Mutations in a minibinder against a phosphonate ABC transporter ATP-binding protein

The target, from Coriobacteriia, is the ATP-binding protein of a phosphonate ABC transporter, or possibly one domain of it: MLGTPSVERQGFEPLLLLEGVTKSYDGWSKALDDVSLSVARGEFVSIIGCSGAGKSTLLRCVNRLIDPTQGSVVFDGDDVTHVRGRALRQTRRRIAMVFQHYNLVYRATAIENVLQGRLGYKSAVAGMLGLFSEDEKRRAFEILDQVGLADFAYARTDQLSGGQKQRVGIARALVQDPLLMLADEPIASLDPKSSRTVMEHLRWAADELGVACLANLHQVDFAMEFSDRIVALKKGRVVFDGAPHLLDEAAIADIYGTNEEAEAGSDFGERSVRQVGELSGSRTREADPERLGKAEAKDSSSPEVAA

The starting design is a 69-residue minibinder with three helices: MTFLEFFDEVAAGSEIFRRYYDAMHRAYYRLRRLFRRLYLDRGLMSEAEVEQLTDQYMFLLFKALSFFV

Modelled complex:
């Protein structure tokens, strides 16, 4: 355990703490350059920025699919930067991923795909034989019901829409019993109605199950609507970290420079096509007063947010 | 992102997964060859569909590998 914080910090110890995380593949250029950020338990944090800004590299450093060149990763109070073997496997059990293109086996049923989230808890033999306990099967079905797919639990996944496939992916992540969900472009391939439904379930997991979410989003309007905090990356560095209401159009333009994503930022708001029913304005998301106070803790200086 | 693109990035950034570079590439092409024989040659899938199917199973294999390395 790296550095014991004060009692006050222990009481507010983040679930995830990145300090000075740097990644270079070639020793010269840095895909990540001195990245520091934290994620509280049950917090929904969105990462925005241009293509190539380091967003996916950052997510992969969190679950150690890619090793940081420098810096530290502290997860659930443990420094996991250099863990290997059993310790790394145990860490990965508590960090689940949701992918843009689902990474589901389409010929398998929805529940069979969800049960794959339990593979980290099985021996290699049990996993190859598909041996899941009755409790695991019951839990997988319950989670499918919670994401609105109980009627499709035994349907082949190739029969599902993209939005339904993504909800199967969320269920697979949740059956893993994670503390943290990493979502890499979870709505990039979806129509606006499906995108809203997926974001609502990610938000629900944070609010009701306490599963923190770190989501890589191109859709700035969704990031602003669903996140407790937004972290912007530019050229591998954190250039904004704060509450969504602090992110104005000037900040967005600076984050994206003059590229198409900055110019489409206002258009991203228009991509929230009005949806019937499930996305109606009558559904009110509860505000977290402690989350709104994050703007006050941002500090007294420039909009640049770095460690 | 295809599986090969994904795994090449992971292997470039991880000493652990780099050890499996050849094994994972061999598994990919063997599986793709099997699916071509089972589906493409029988007119049941296009080449793109076979590649997608191959990617799906290779991501599953990778997920399993990540829990044992």
């Amino acid at each position: 355990m790296l550095g014991t914080p004060s009692v006050e910090r222990q009481g507010f110890e983040p679930l995830l703490l990145l300090e000075g995380v740097t990644k270079s593949y070639d020793g010269w250029s840095k895909a990540l350059d001195d990245v520091s950020l934290s994620v509280a338990r049950g917090e929904f944090v969105s990462i925005i920025g241009c293509s190539g800004a380091g967003k996916s590299t950052l997510l992969r450093c969190v679950n150690r699919l890619i090793d940081p060149t420098q810096g530290s990763v502290v997860f659930d109070g443990d420094d996991v930067t250099h863990v290997r073997g059993r310790a790394l496997r145990q860490t990965r059990r508590r960090i689940a991923m949701v992918f843009q293109h689902y990474n589901l086996v389409y010929r398998a049923t929805a529940i069979e795909n969800v049960l794959q989230g339990r593979l980290g808890y099985k021996s290699a033999v049990a996993g190859m034989l598909g041996l899941f306990s009755e409790d695991e099967k019951r839990r997988a079905f319950e989670i499918l019901d919670q994401v609105g797919l109980a009627d499709f639990a035994y349907a082949r996944t190739d029969q599902l829409s993209g939005g339904q496939k993504q909800r199967v992916g969320i269920a697979r992540a949740l059956v893993q019993d994670p503390l943290l969900m990493l979502a890499d472009e979870p709505i990039a391939s979806l129509d606006p109605k499906s995108s809203r439904t997926v974001m609502e379930h990610l938000r629900w997991a944070a609010d009701e199950l306490g599963v923190a979410c770190l989501a890589n989003l191109h859709q700035v309007d969704f990031a602003m609507e669903f996140s407790d905090r937004i972290v912007a990356l530019k050229k591998g560095r954190v250039v904004f970290d704060g509450a969504p209401h602090l992110l104005d159009e000037a900040a967005i333009a600076d984050i994206y420079g003059t590229n198409e994503e900055a110019e489409a930022g206002s258009d991203f708001g228009e991509r929230s096509v009005r949806q019937v029913g499930e996305l109606s304005g009558s559904r009110t998301r509860e505000a977290d007063p402690e989350r709104l106070g994050k703007a006050e803790a941002k500090d007294s200086s420039s909009p640049e947010v770095a460690a | 992102m295809t599986f090969l693109e994904f795994f090449d990035e992971v292997a470039a950034g991880s000493e652990i997964f780099r050890r499996y570079y050849d094994a994972m590439h061999r598994a990919y092409y063997r599986l793709r060859r099997l699916f071509r024989r089972l589906y493409l040659d029988r007119g049941l899938m296009s080449e793109a569909e076979v590649e997608q199917l191959t990617d799906q199973y290779m991501f599953l294999l990778f997920k399993a590998l990540s829990f044992f390395v």

The site combines target helices and loops. It offers nonpolar side chains such as L65, I66, V105 and L119, polar ones such as N63, N103 and Q116, and the arginines R60, R92, R107 and R172. All structures and binding outcomes here are computed predictions, not measurements. The starting design, which has no reliable placement on the target, is the first running best, and each variant is built from the running best and compared with it.

Predicted binding after L53M and Q56E, both in helix 3, is weaker. One mutation makes a nonpolar side chain more flexible and the other turns an amide into an acid. Neither design docks convincingly, so contacts cannot explain the difference.

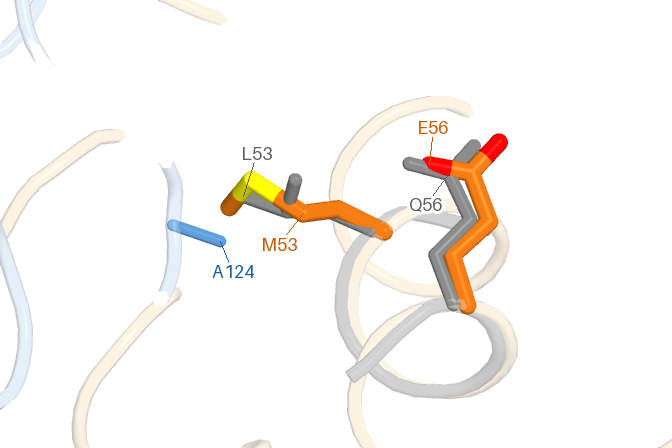
L53M and Q56E with target A124, the old binder laid onto the new pose, showing old side chains in gray, new ones in orange and target residues in blue. The close-ups each come from a single predicted structure, whose polar contacts are dashed; some don't hold up in repeat predictions, and the text doesn't count them.

Predicted affinity for G13K is compromised. A long, charged side chain replaces a glycine in helix 1, but the binder's placement remains uncertain and the cause is unclear. The starting design stays the running best.

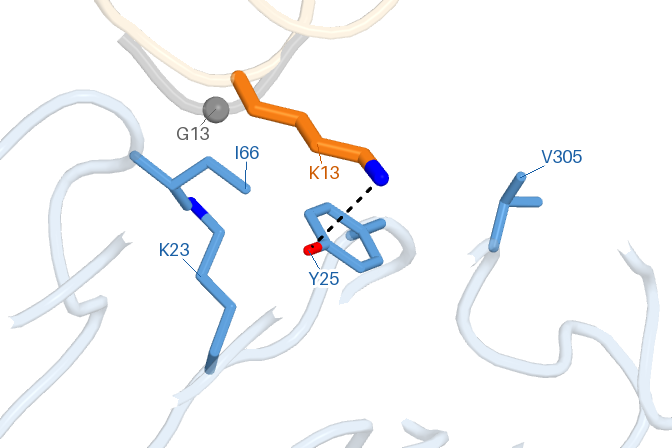
G13K with target K23, Y25 and I66.

One would expect the E15P and K63R variant to bind the target far more tightly than the running best. The binder now has a well-defined pose. Its P15, in helix 2, grazes target D67, while its R63, in helix 3, lies against target Q116, L119 and R172. Removing a glutamate near D67 may relieve repulsion, and arginine's broad, flat end may pack well enough to offset the like charge of R172. Neither mutation is tested alone, so neither can take the credit. Both are carried forward.

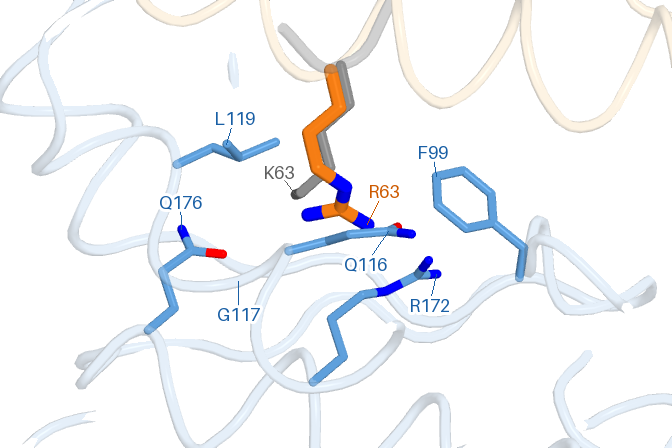
K63R with target F99, Q116, L119, R172 and Q176.

Once V10M is introduced in helix 1, the design becomes a much weaker binder in the prediction. Valine only brushes target L65 and I66, whereas methionine presses against both and reaches target R60. The binder moves, parting its F6 from target R60 and its F17 from target R92. The longer side chain probably does not fit the existing pose, so V10 stays.

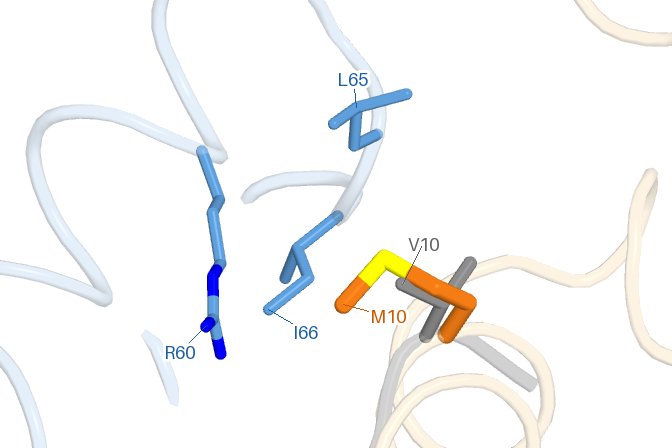
V10M with target R60, L65 and I66.

Modelled binding after Q52K and F62Y, both in helix 3, is much weaker. In the running best, binder Q52 rests on target Y106 and binder F62 on target L65, but the variant has no dependable pose. A new positive charge near an arginine-rich surface could be responsible, as could a hydroxyl beside a leucine.

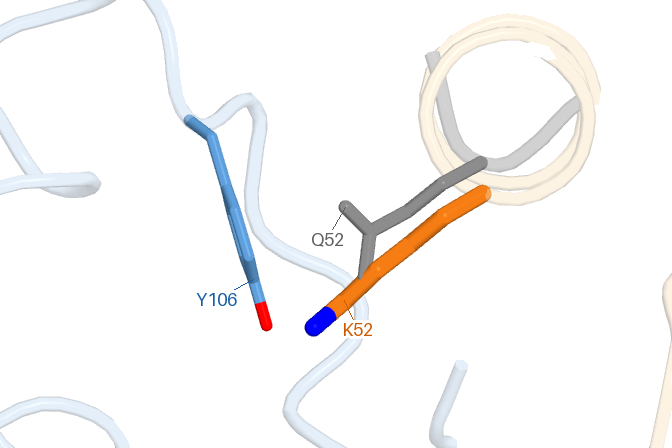
Q52K with target Y106.

Computed affinity for Q56Y with F68K is severely compromised. Before these helix 3 mutations, binder Q56 lies along target L104, V105 and Y106 and hydrogen bonds to the Y106 backbone. Binder F68 meets target A124 and makes a backbone hydrogen bond to target R89. Afterwards the binder cannot be placed with confidence. Tyrosine may be too bulky for the glutamine's niche, and lysine may suit the alanine poorly, but the effects cannot be separated.

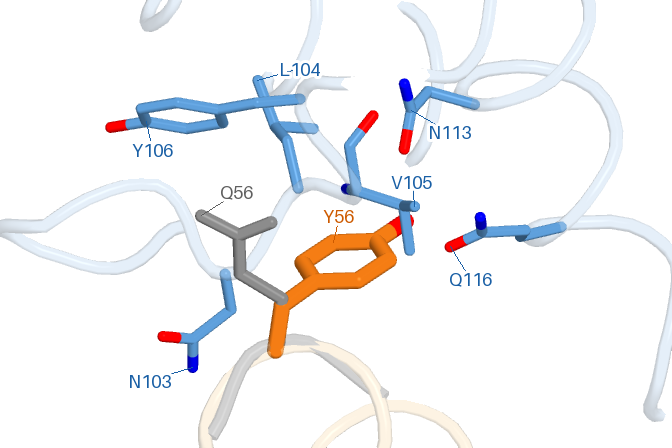
Q56Y, the variant laid onto the earlier design's pose, with target N103, L104, V105 and Y106.

The S66Y variant is expected to bind the target more tightly than the running best. Serine at this helix 3 position offers only a backbone hydrogen bond to target R92. Tyrosine keeps that bond, packs against target N63, L65 and R92, and hydrogen bonds to N63. A ring with a polar tip seems to suit this mixed patch, even though binder F6 loses its contact with target R60. S66Y joins E15P and K63R in the running best.

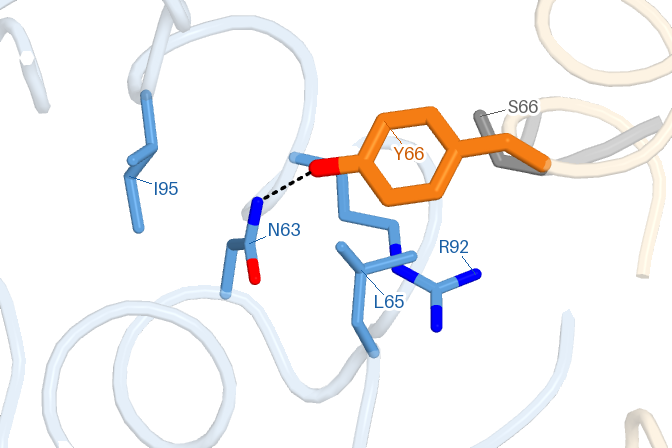
S66Y with target N63, L65, R92 and I95.

With Y39L in helix 2, the design is predicted to become a far weaker binder. The tyrosine hydrogen bonds to target R107, while leucine makes no lasting contact. The pose changes, taking binder Q56 off target L104 and V105 and binder F68 off target A124. This suggests that the tyrosine's reach and hydroxyl help hold the whole binder in position.

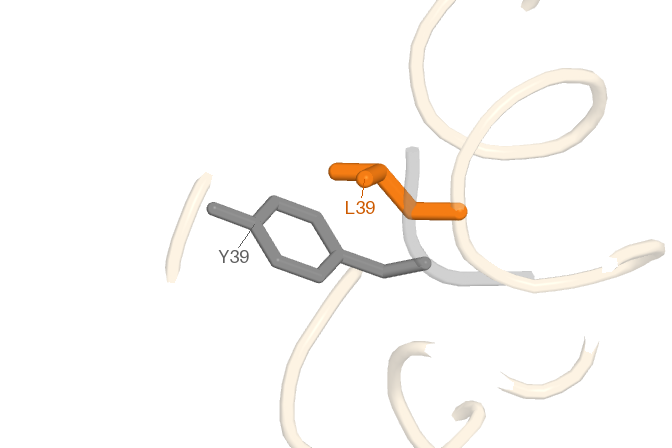
Y39L, the old binder laid onto the new pose, with no target residue close enough to be drawn.

Predicted binding after E49A and F59Q, both in helix 3, is much weaker. Binder position 49 has no stable target contact in either form. Binder F59 packs against target N103, whereas glutamine only skims target V105 and A108. As the binder shifts, its Y39 and Y57 lose their hold on target R107 and its Q56 leaves target V105. Loss of the ring is the likelier cause, although E49A may contribute.

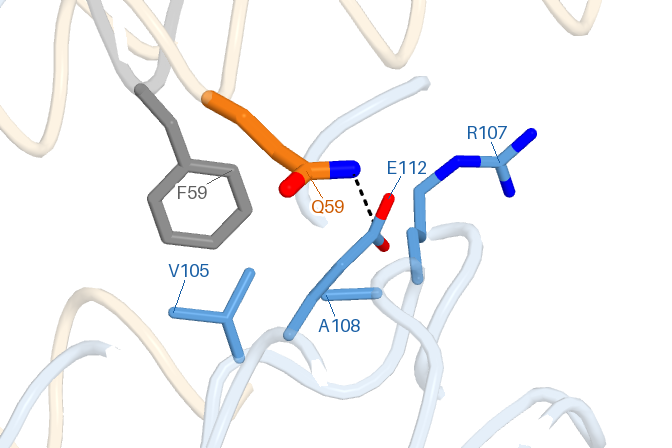
F59Q, the old binder laid onto the new pose, with target V105, R107, A108 and E112.

For M45R with F67L, modelled affinity is sharply reduced. Binder M45, in a loop, has no steady partner, and arginine there brings a like charge close to target R107. In helix 3, binder L67 keeps the phenylalanine's contacts with target L119 and G120 but not with target R92. Binder F68 gains a backbone hydrogen bond to target R89, yet binder F17, Y57 and R63 lose their packing against target R92, R107 and Q116, respectively. Charge repulsion and the smaller side chain are both plausible causes.

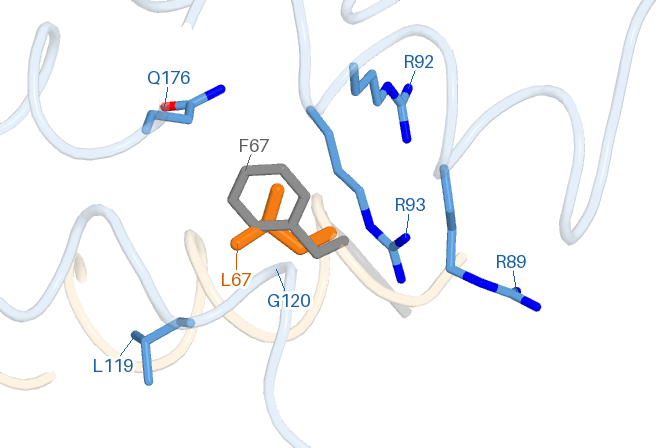
F67L with target R89, R92, L119 and G120.

One would expect the L53Q and Y66T variant to bind far more weakly than the running best. Binder position 53 grazes target R107 either way. Threonine at binder position 66 gives up the tyrosine's hydrogen bonds and packing, making only faint contact with target L65, R89 and R92. The pose moves, and binder R63 comes away from target L119. The contacts point to Y66T, though this variant does not isolate it.

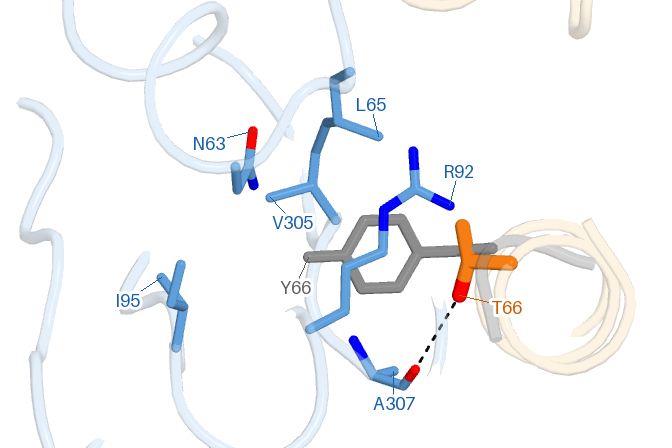
Y66T with target N63, L65, R92 and I95.

Once E9D is introduced in helix 1, predicted binding is neither appreciably tighter nor weaker. The glutamate forms a salt bridge with target R60, while the shorter aspartate only brushes target Y25, R60 and I66. Packing against target R107 passes from binder Y57 to binder L53. The salt bridge appears to add little, and the running best keeps E9.

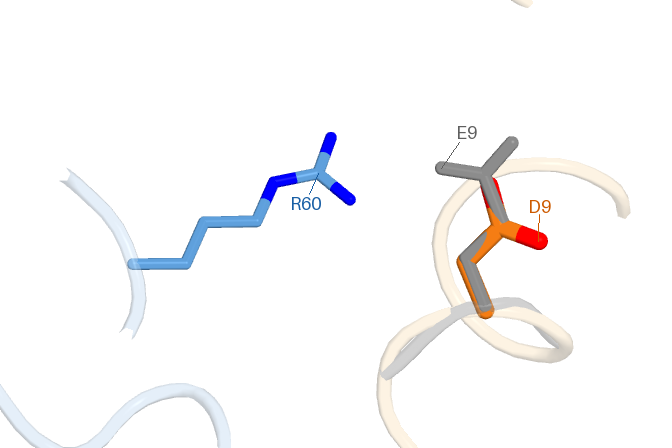
E9D with target R60.

Computed binding after E9Q is about the same. Glutamine replaces the salt bridge to target R60 with a hydrogen bond, which suggests that this binder position does not need a negative charge. The mutation is not carried forward.

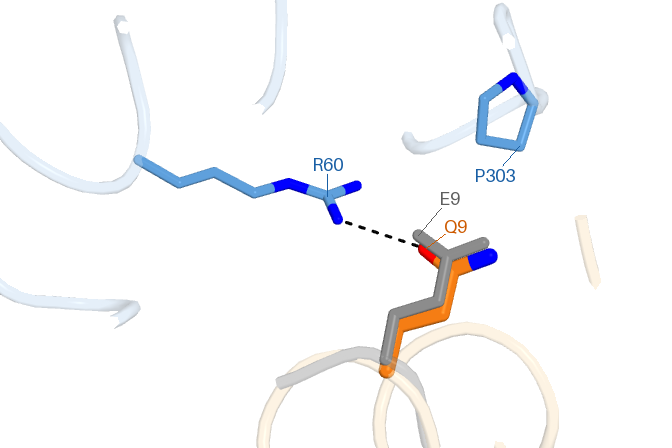
E9Q with target R60 and P303.

Predicted affinity for Y66E is compromised. Glutamate still packs against target L65 and R92 and keeps the backbone hydrogen bond to R92, but it no longer engages target N63. Binder L53 gains packing against target R107, while binder Y57, L60 and R63 lose theirs against target R107, V105 and Q116, respectively. A negative charge near R92 apparently cannot replace the tyrosine's reach to N63, which serine and threonine also lack.

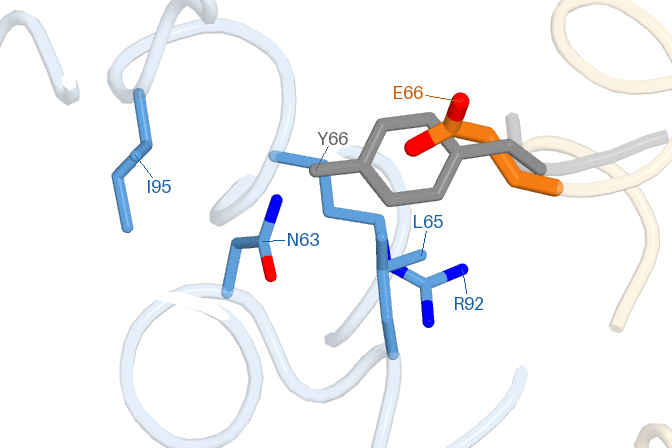
Y66E with target N63, L65, R92 and I95.

The F62L variant is expected to bind about as tightly as the running best. Leucine loses the phenylalanine's contact with target L65 and finds no steady replacement. The binder shifts, its F17 leaving target R92 and its L53 settling against target R107. The ring at binder position 62 seems dispensable, but removing it brings no gain, so F62 stays.

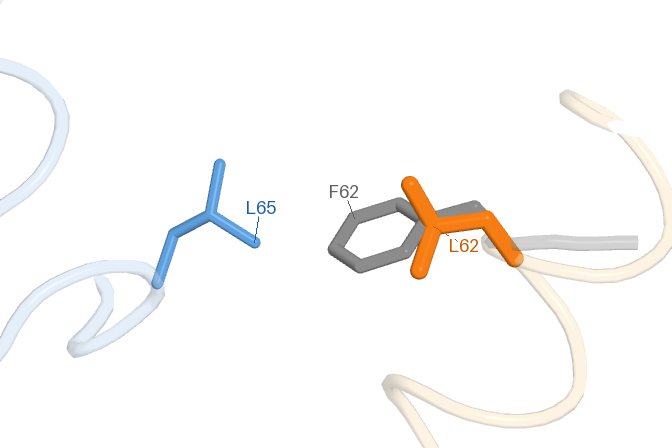
F62L with target L65.

With M45I and F68L introduced, the modelled design is neither a clearly tighter nor a clearly weaker binder. Binder I45 lightly touches target R107, where methionine has no stable contact. Binder L68 keeps the packing against target A124 but loses target S123. The pose adjusts and binder L53 gains packing against R107. These nonpolar replacements seem tolerated together, and the running best is unchanged.

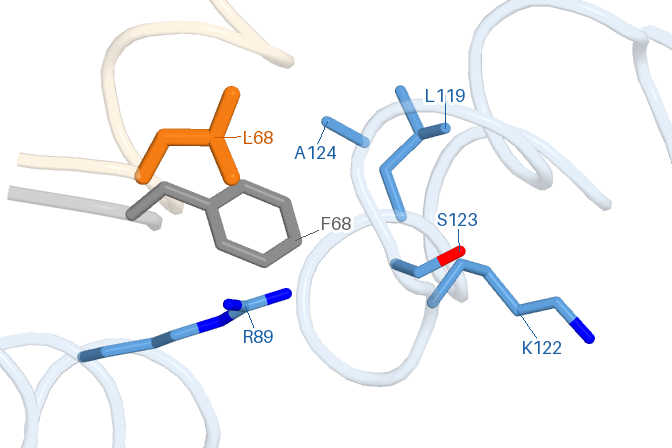
F68L with target R89, L119, K122, S123 and A124.

Predicted binding after Q52M and Y57F, both in helix 3, is weaker. Binder M52 packs against target Y106, which the glutamine only grazes in the running best. Binder F57 keeps the tyrosine's contact with target V105 but not with target R107, and in the shifted pose binder Y39 loses its hydrogen bond to R107. A looser hold on that arginine may outweigh the new packing, although either mutation could cause the shift.

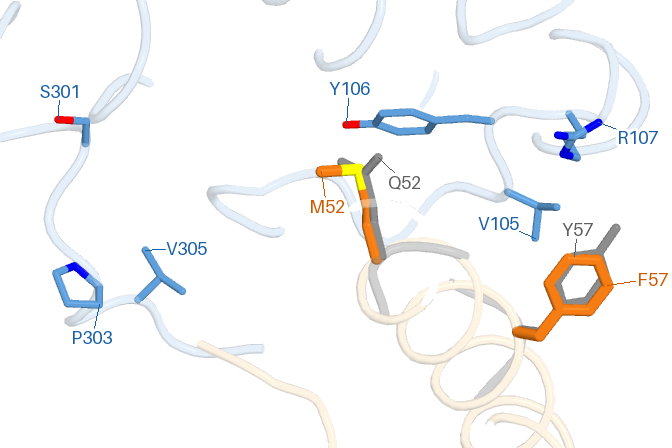
Q52M and Y57F with target V105, Y106 and R107.

The best design overall carries E15P, K63R and S66Y, has a confidently modelled interface, and is predicted to bind far more tightly than the starting design: MTFLEFFDEVAAGSPIFRRYYDAMHRAYYRLRRLFRRLYLDRGLMSEAEVEQLTDQYMFLLFRALYFFV

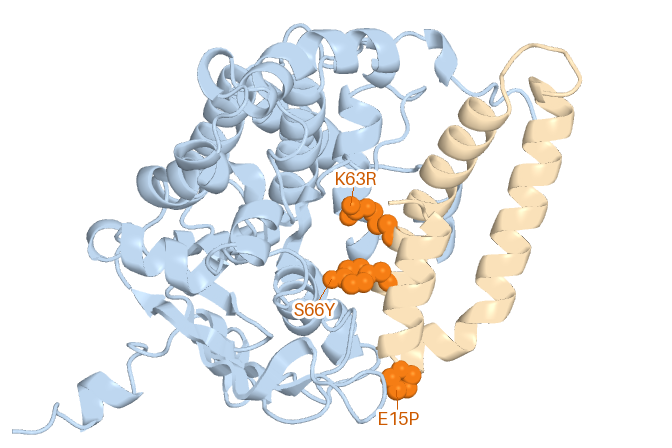
The whole final complex, with the target in pale blue, the binder in pale orange and the side chains that differ from the start as orange spheres.

The predictions favor a binder that lays helix 3 across the site with large side chains. The clearest single preference is tyrosine at binder position 66, which covers target L65 and R92 and hydrogen bonds to target N63. Proline at binder position 15, against target D67, and arginine at 63, against target Q116, L119 and R172, are favored as a pair. On helix 2, tyrosine at 39 is preferred to leucine, probably for its hydrogen bond to target R107.

The predictions also favor keeping binder Q56 along target L104 to Y106, binder Y57 on target V105 and R107, binder F59 on target N103, and binder F67 on target R92, L119 and G120, although this evidence comes from paired mutations. Compact residues are preferred in helix 1, with valine at 10 and glycine at 13, whose backbone hydrogen bonds to target K23 and D67. There is more freedom at binder position 9, which accepts aspartate or glutamine, and at 45, 62 and 68, which accept the aliphatic replacements tried.

The changes to avoid, by these predictions, are added bulk at binder positions 10 and 13, loss of the rings at 39, 59, 66 and 67, and new positive charges at 45, 52 or 68, the last seen only alongside other mutations. Extra contact at one position is no guarantee of better predicted binding when it moves the rest of the interface.